Engineer: The target is the tRNA threonylcarbamoyladenosine biosynthesis protein TsaE from Phytoplasma, or possibly one domain of it: MQTQNKKIISKKTNSFEETKEIGKFLGQKIKFIKKTVIVLLEGKIGSGKTSFTKGLAKSLGIKKNINSPTFVLMKTYFGSTRNLHHIDIYRFVLKPENLEELLEEVEIGDVLVIETYQDLRKLFSNFNFRVKIDYLSENQRNILIELN

The starting design is a 67-residue minibinder: PRRFKADLYNKKDGTRDTYFAENEQELINLADSFGMKGKFSPDQVKDRPGEFKLSKDVTLILEEENQ

Predicted structure:
């Protein structure tokens, strides 16, 4: 709040594997944050959001395969120290009240990743990181990470 | 209107999938998709959550919202 400029990191990637590595980088940072962490992960279909989430999950010690939750509002992966909750609102029209209900399932200290097409910051301000994945070309992405 | 939540626990995978159903018919359809066709009635979750063991590792919890 006192800092007038948010910390912003921008990285270019040339493959989904490189995008996954940026997800691992963020997950490594999150490991040192004990409180609940909410990540808004913004990007168009096919941009690499799930690859990013796989990298993040790997850094958190989640060993199961992360798949986009088709037909599922929220998929929770139970971990030994903290859980990972994954929401993909592309498949559903989420109302603010539905998101609040899902947040009640998130325990203190857990990590929540919300994959979205659109900028949710005006609808939902209670987040720690915003990650935006944009196409630069067919194989290239720009990954913006903003600290809230 | 009656609204419902479903939680599908997979012990083998260490996961929980959460769904909403906006009415009784959607809840029936959801239960059918888990192989419960003809075995589930919304009355089973009228007063308390229903717990349904679908396999050795998979349990479905169905409950009515808005108490």
């Amino acid at each position: 709040m006192q800092t007038q400029n948010k910390k912003i990191i921008s990285k270019k990637t040339n493959s989904f594997e490189e995008t996954k590595e940026i997800g691992k980088f963020l997950g490594q940072k999150i490991k040192f944050i004990k409180k609940t962490v909410i990540v808004l992960l913004e990007g168009k279909i096919g941009s690499g959001k799930t690859s990013f989430t796989k990298g993040l999950a790997k850094s958190l010690g989640i060993k199961k395969n992360i798949n986009s939750p088709t037909f599922v509002l929220m998929k929770t992966y139970f971990g030994s120290t903290r859980n990972l909750h994954h929401i993909d609102i592309y498949r559903f029209v989420l109302k603010p009240e539905n998101l609040e209900e899902l947040l009640e399932e998130v325990e203190i200290g857990d990590v929540l990743v919300i994959e979205t097409y659109q900028d949710l910051r005006k609808l939902f301000s209670n987040f720690n990181f915003r990650v935006k994945i944009d196409y630069l070309s067919e194989n290239q992405r720009n990954i913006l990470i903003e600290l809230n | 209107p009656r609204r419902f939540k479903a939680d599908l626990y997979n012990k083998k995978d260490g996961t929980r999938d959460t769904y909403f159903a906006e009415n009784e018919q959607e809840l029936i359809n959801l239960a059918d998709s888990f192989g419960m066709k003809g075995k589930f009635s919304p009355d089973q979750v009228k007063d308390r959550p229903g717990e349904f063991k679908l396999s050795k590792d998979v349990t479905l919890i169905l409950e009515e919202e808005n108490q």

How does it sit on the target?

Analyst: All structures and binding effects here, however plausible, are computed rather than measured. The binder's second strand pairs with a target strand, its G14, R16 and T18 making backbone hydrogen bonds to the target's F78, T76, M74 and L73. Alongside lies an acidic helical stretch of the target, where E101 forms a salt bridge with binder R3, and E105 with binder K5 and R16. This design is our first baseline, and any candidate that improves on the baseline replaces it.

Engineer: If R16D and F20H were the only differences from the baseline, would binding remain the same?

Analyst: No, it is predicted to fall sharply. Binder R16 lies against target T76 and F78 while pairing with E105, and binder F20 covers target L73, E101 and L102. The candidate has no reliable pose. Aspartate may repel E105 and histidine may suit the leucines less, but their effects can't be separated.

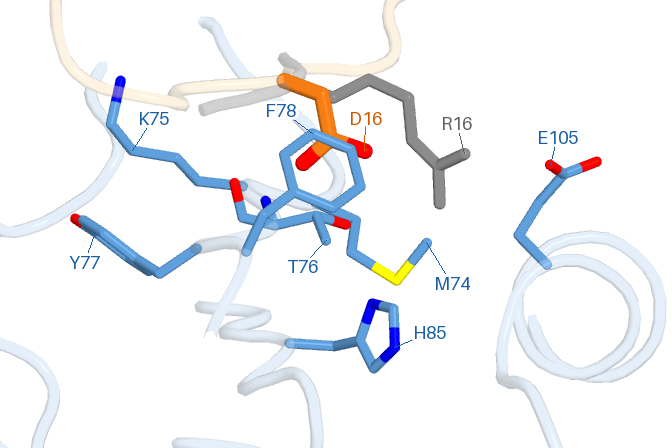
R16D overlaid on the baseline pose near target T76, F78 and E105, with the old side chain gray, the new one orange and target residues blue. The close-ups each come from a single predicted structure, whose polar contacts are dashed; the text goes by what most predictions agree on, which may be fewer bonds.

Engineer: Could you tell me whether F40E makes this a weaker binder?

Analyst: Yes, a weaker one in the prediction. Binder F40 is a loop residue with no stable target contact, and the candidate can't be placed with confidence, so contacts don't explain the loss. Swapping an aromatic ring for a charge might unsettle the binder's own fold.

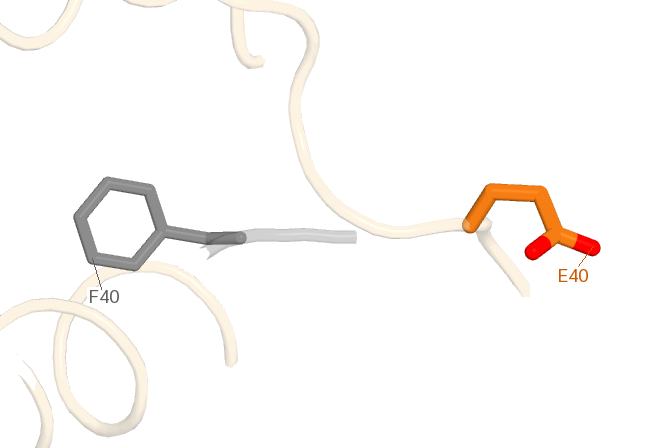
F40E overlaid on the baseline pose, with no target residue near enough to draw.

Engineer: What's the verdict on R16V?

Analyst: Unfavorable, with weaker predicted binding. Valine generally suits a strand, but it lacks the reach and charge that let arginine pair with target E105. That is a likely cause, though this candidate's pose is uncertain.

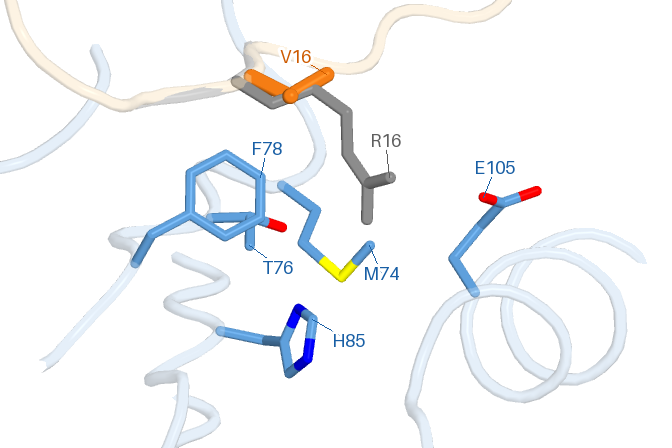
R16V beside target T76, F78 and E105.

Engineer: Rate D13E together with E65L: helps, hurts, or neutral?

Analyst: Helps, by the prediction, and both loop substitutions enter the baseline. Binder residue 13 only grazes target K64 before and after. Binder E65 sits near the like charge of target E101, whereas L65 is neutral and just brushes it. Binder F20 also gains contact with target N98. Relief of repulsion is plausible, but neither substitution is seen alone.

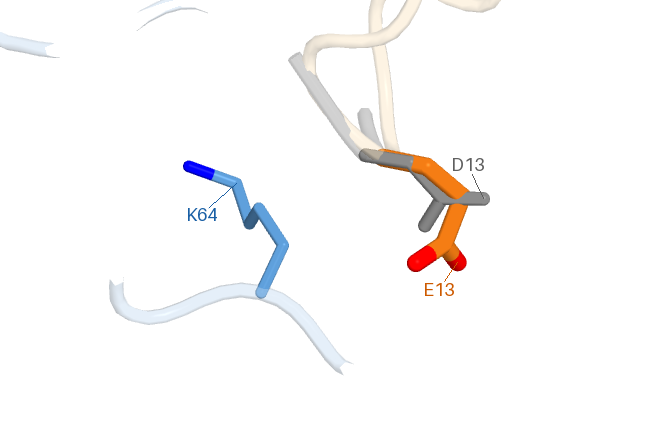
D13E beside target K64.

Engineer: Does T15Y strengthen or weaken the complex?

Analyst: Weakens it, as modelled. Either side chain rests on target K75 and Y77 from the binder's second strand, but with tyrosine, neighboring R16 loses its hydrogen bond to the backbone of target E105. The larger ring may disturb the local fit.

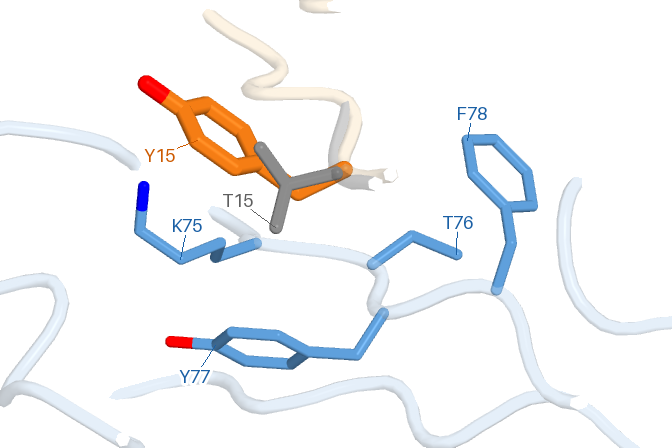
T15Y beside target K75 and Y77.

Engineer: Would L62I hurt the binder's grip on the target?

Analyst: No, binding is expected to hold about steady. Neither residue keeps a contact with the target from the binder's fourth strand. Binder T18 picks up packing against target L102 without evident benefit, and the baseline keeps L62.

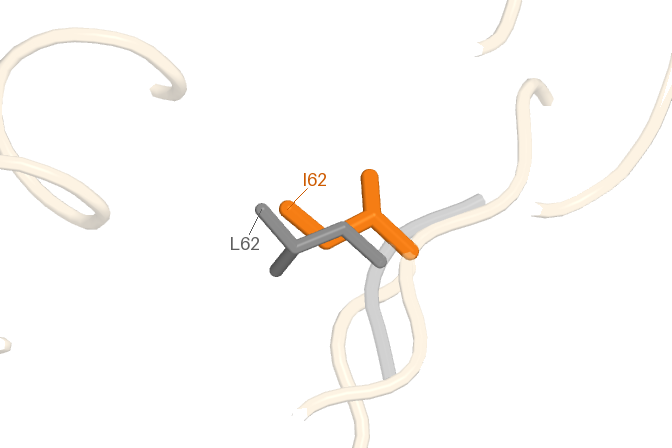
L62I, with no target residue close enough to show.

Engineer: With K5H as the only difference, would binding stay the same?

Analyst: Yes, predicted binding is about the same, so K5 stays. On the binder's first strand, histidine trades the salt bridge to target E105 for a hydrogen bond, and binder T18 again meets target L102. These contacts may make up for the lost charge pair.

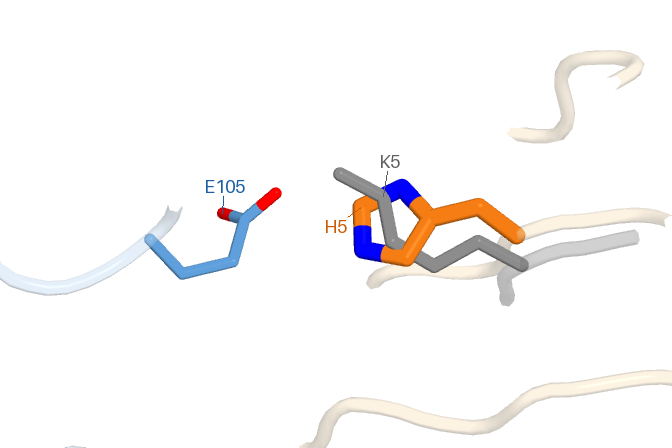
K5H beside target E105.

Engineer: I wonder whether D17Y makes the binder weaker.

Analyst: Yes, it is computed to be weaker. Binder D17, on the second strand, touches target V72 and forms a salt bridge with K75. Tyrosine touches both and hydrogen bonds to K75, which suggests that extra packing doesn't replace an opposite charge beside this lysine.

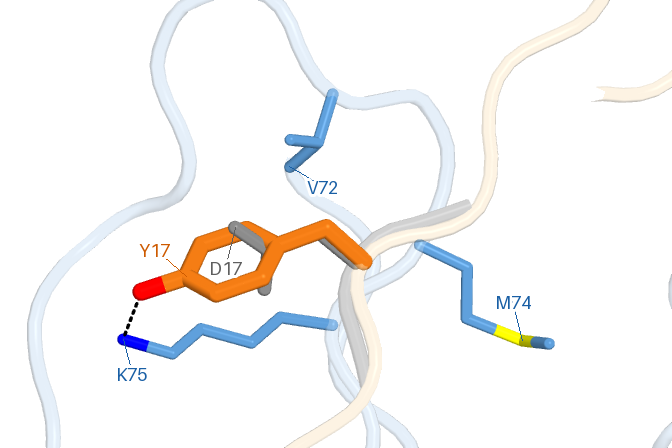
D17Y beside target V72, M74 and K75.

Engineer: And the verdict on G50V?

Analyst: Neutral, with predicted binding essentially unchanged. This position on the binder's third strand has no lasting target contact as glycine or valine, and the substitution isn't carried forward.

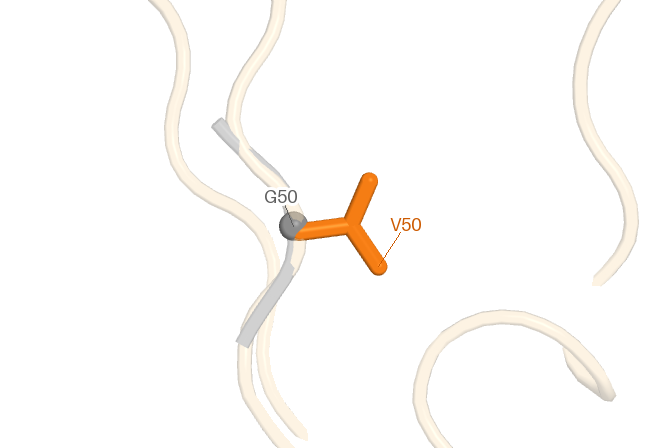
G50V, with no target residue within drawing range.

Engineer: How would you rate F20I: helps, hurts, or neutral?

Analyst: Helps, in the prediction, and it joins the baseline. Isoleucine, on the second strand, keeps contact with target L73, N98 and E101 but gives up L102, which binder T18 now reaches. Binder R3 also settles against target E97, and binder E22 hydrogen bonds to target N98. The smaller, branched side chain may let its neighbors approach more closely.

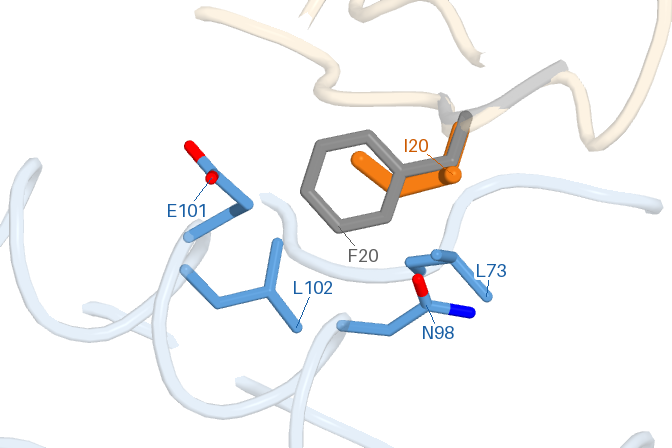
F20I among target L73, N98, E101 and L102.

Engineer: Is the complex stronger or weaker with R3I?

Analyst: Much weaker, as predicted. In the current baseline, R3 reaches from a binder loop to lie against target E97 and hydrogen bond to N98. Isoleucine holds no target contact, probably because it is short and has no side-chain hydrogen bond donor.

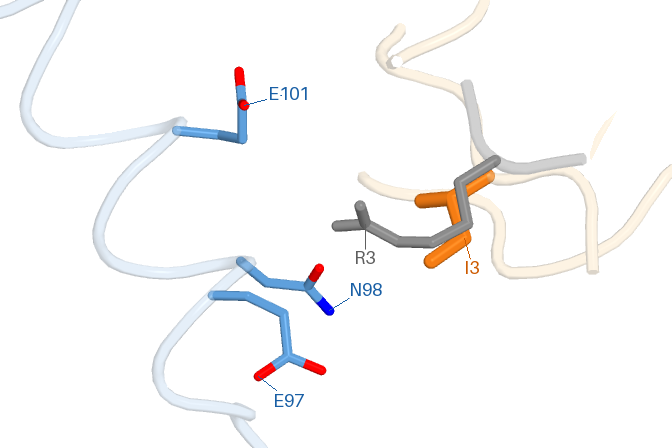
R3I near target E97, N98 and E101.

Engineer: Would R16H loosen the binder's grip?

Analyst: Yes, it is expected to weaken binding greatly. Histidine keeps the backbone pairing with target T76 and the packing against T76, F78 and E105. It loses the salt bridge to E105 and arginine's hydrogen bonds to T76 and the E105 backbone, while binder Y9 loses contact with target F78. Packing alone seems insufficient here.

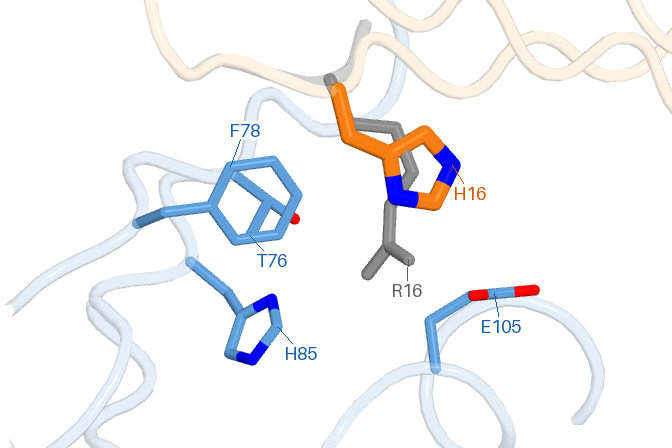
R16H beside target T76, F78, H85 and E105.

Engineer: If L65F were the sole substitution, would binding be unchanged?

Analyst: No, the prediction is a decrease. Binder L65 by now rests against target E101, and phenylalanine does too. However, binder R3 loses its packing with target E97, and binder R16 with target E105, so the bulkier ring may shift how the binder meets the helical surface.

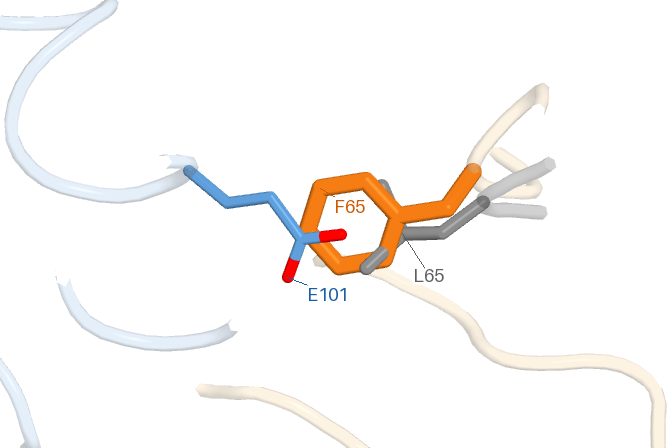
L65F beside target E101.

Engineer: Might R3T make this a weaker binder?

Analyst: Yes, weaker as modelled. Like isoleucine, threonine loses the contacts with target E97 and N98. Being polar is apparently not enough, and the position probably needs arginine's length, its charge, or both.

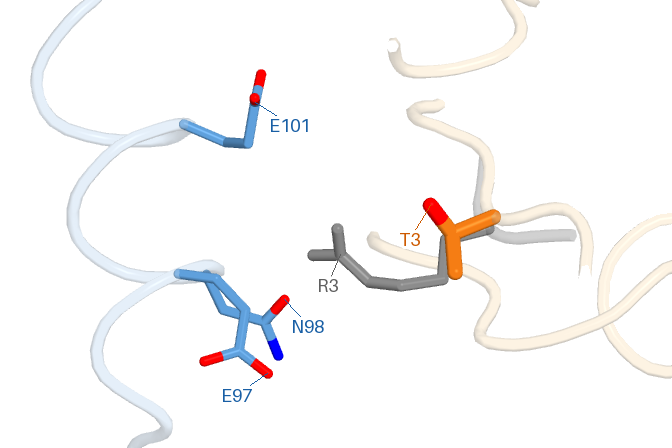
R3T near target E97, N98 and E101.

Engineer: What's the verdict on Y9K with R16L?

Analyst: Very unfavorable, with far weaker predicted binding. In the baseline, Y9 on the binder's first strand and R16 on its second both lean on target F78. The candidate removes an aromatic partner for F78 and a charged partner for target E105, but it yields no trustworthy pose, and the loss can't be assigned to either substitution.

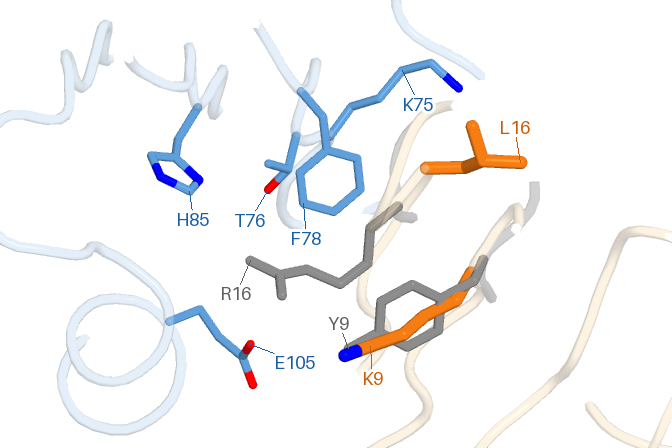
R16L and Y9K overlaid on the baseline pose near target T76, F78 and E105.

Engineer: Rate D7K: helps, hurts, or neutral?

Analyst: Helps, according to the prediction, and it becomes the baseline. On the binder's first strand, D7 puts a negative charge near target E105, whereas lysine lies against that glutamate and forms a salt bridge. Binder K5 also gains a salt bridge to target E101 and a hydrogen bond to its backbone. In exchange, binder R16 loses its side-chain hydrogen bond to target T76 and its packing on E105, and binder E63 comes near E105. Turning repulsion into attraction plausibly outweighs those costs.

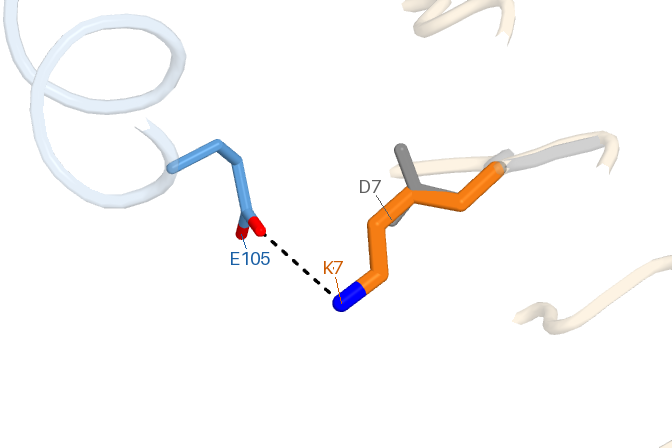
D7K beside target E105.

Engineer: Which design comes out best overall?

Analyst: The one carrying D7K, D13E, F20I and E65L, which has a confidently modelled interface and is predicted to bind far better than the start: PRRFKAKLYNKKEGTRDTYIAENEQELINLADSFGMKGKFSPDQVKDRPGEFKLSKDVTLILEELNQ

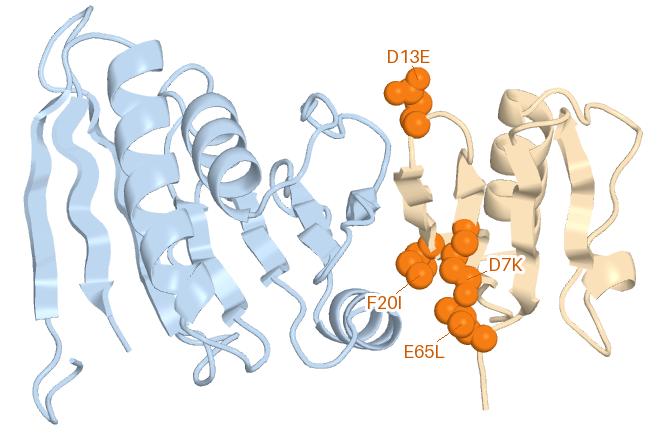
The whole final complex, with the target pale blue, the binder pale orange and the side chains that differ from the start as orange spheres.

Engineer: So what does this target want from a binder?

Analyst: The predictions favor a strand, here binder residues 14 to 18, that pairs with the target's backbone from L73 to F78, and long, positive side chains facing the acidic surface from E97 to E105. Binder R16 ties those features together, and every candidate replacing it fares worse. Arginine is also preferred at binder position 3, where it reaches target N98, and lysine over aspartate at 7, opposite target E105. Position 5 accepts lysine or histidine.

Charge should match locally, since binder D17 beside target K75 does better than tyrosine. For packing, the predictions favor moderate size at binder positions 15, 20 and 65, where threonine, isoleucine and leucine each beat an aromatic ring. They argue against acids facing the target's glutamates, against shortening R3 or R16, and against glutamate in place of binder F40, even though that residue has no steady part in the interface.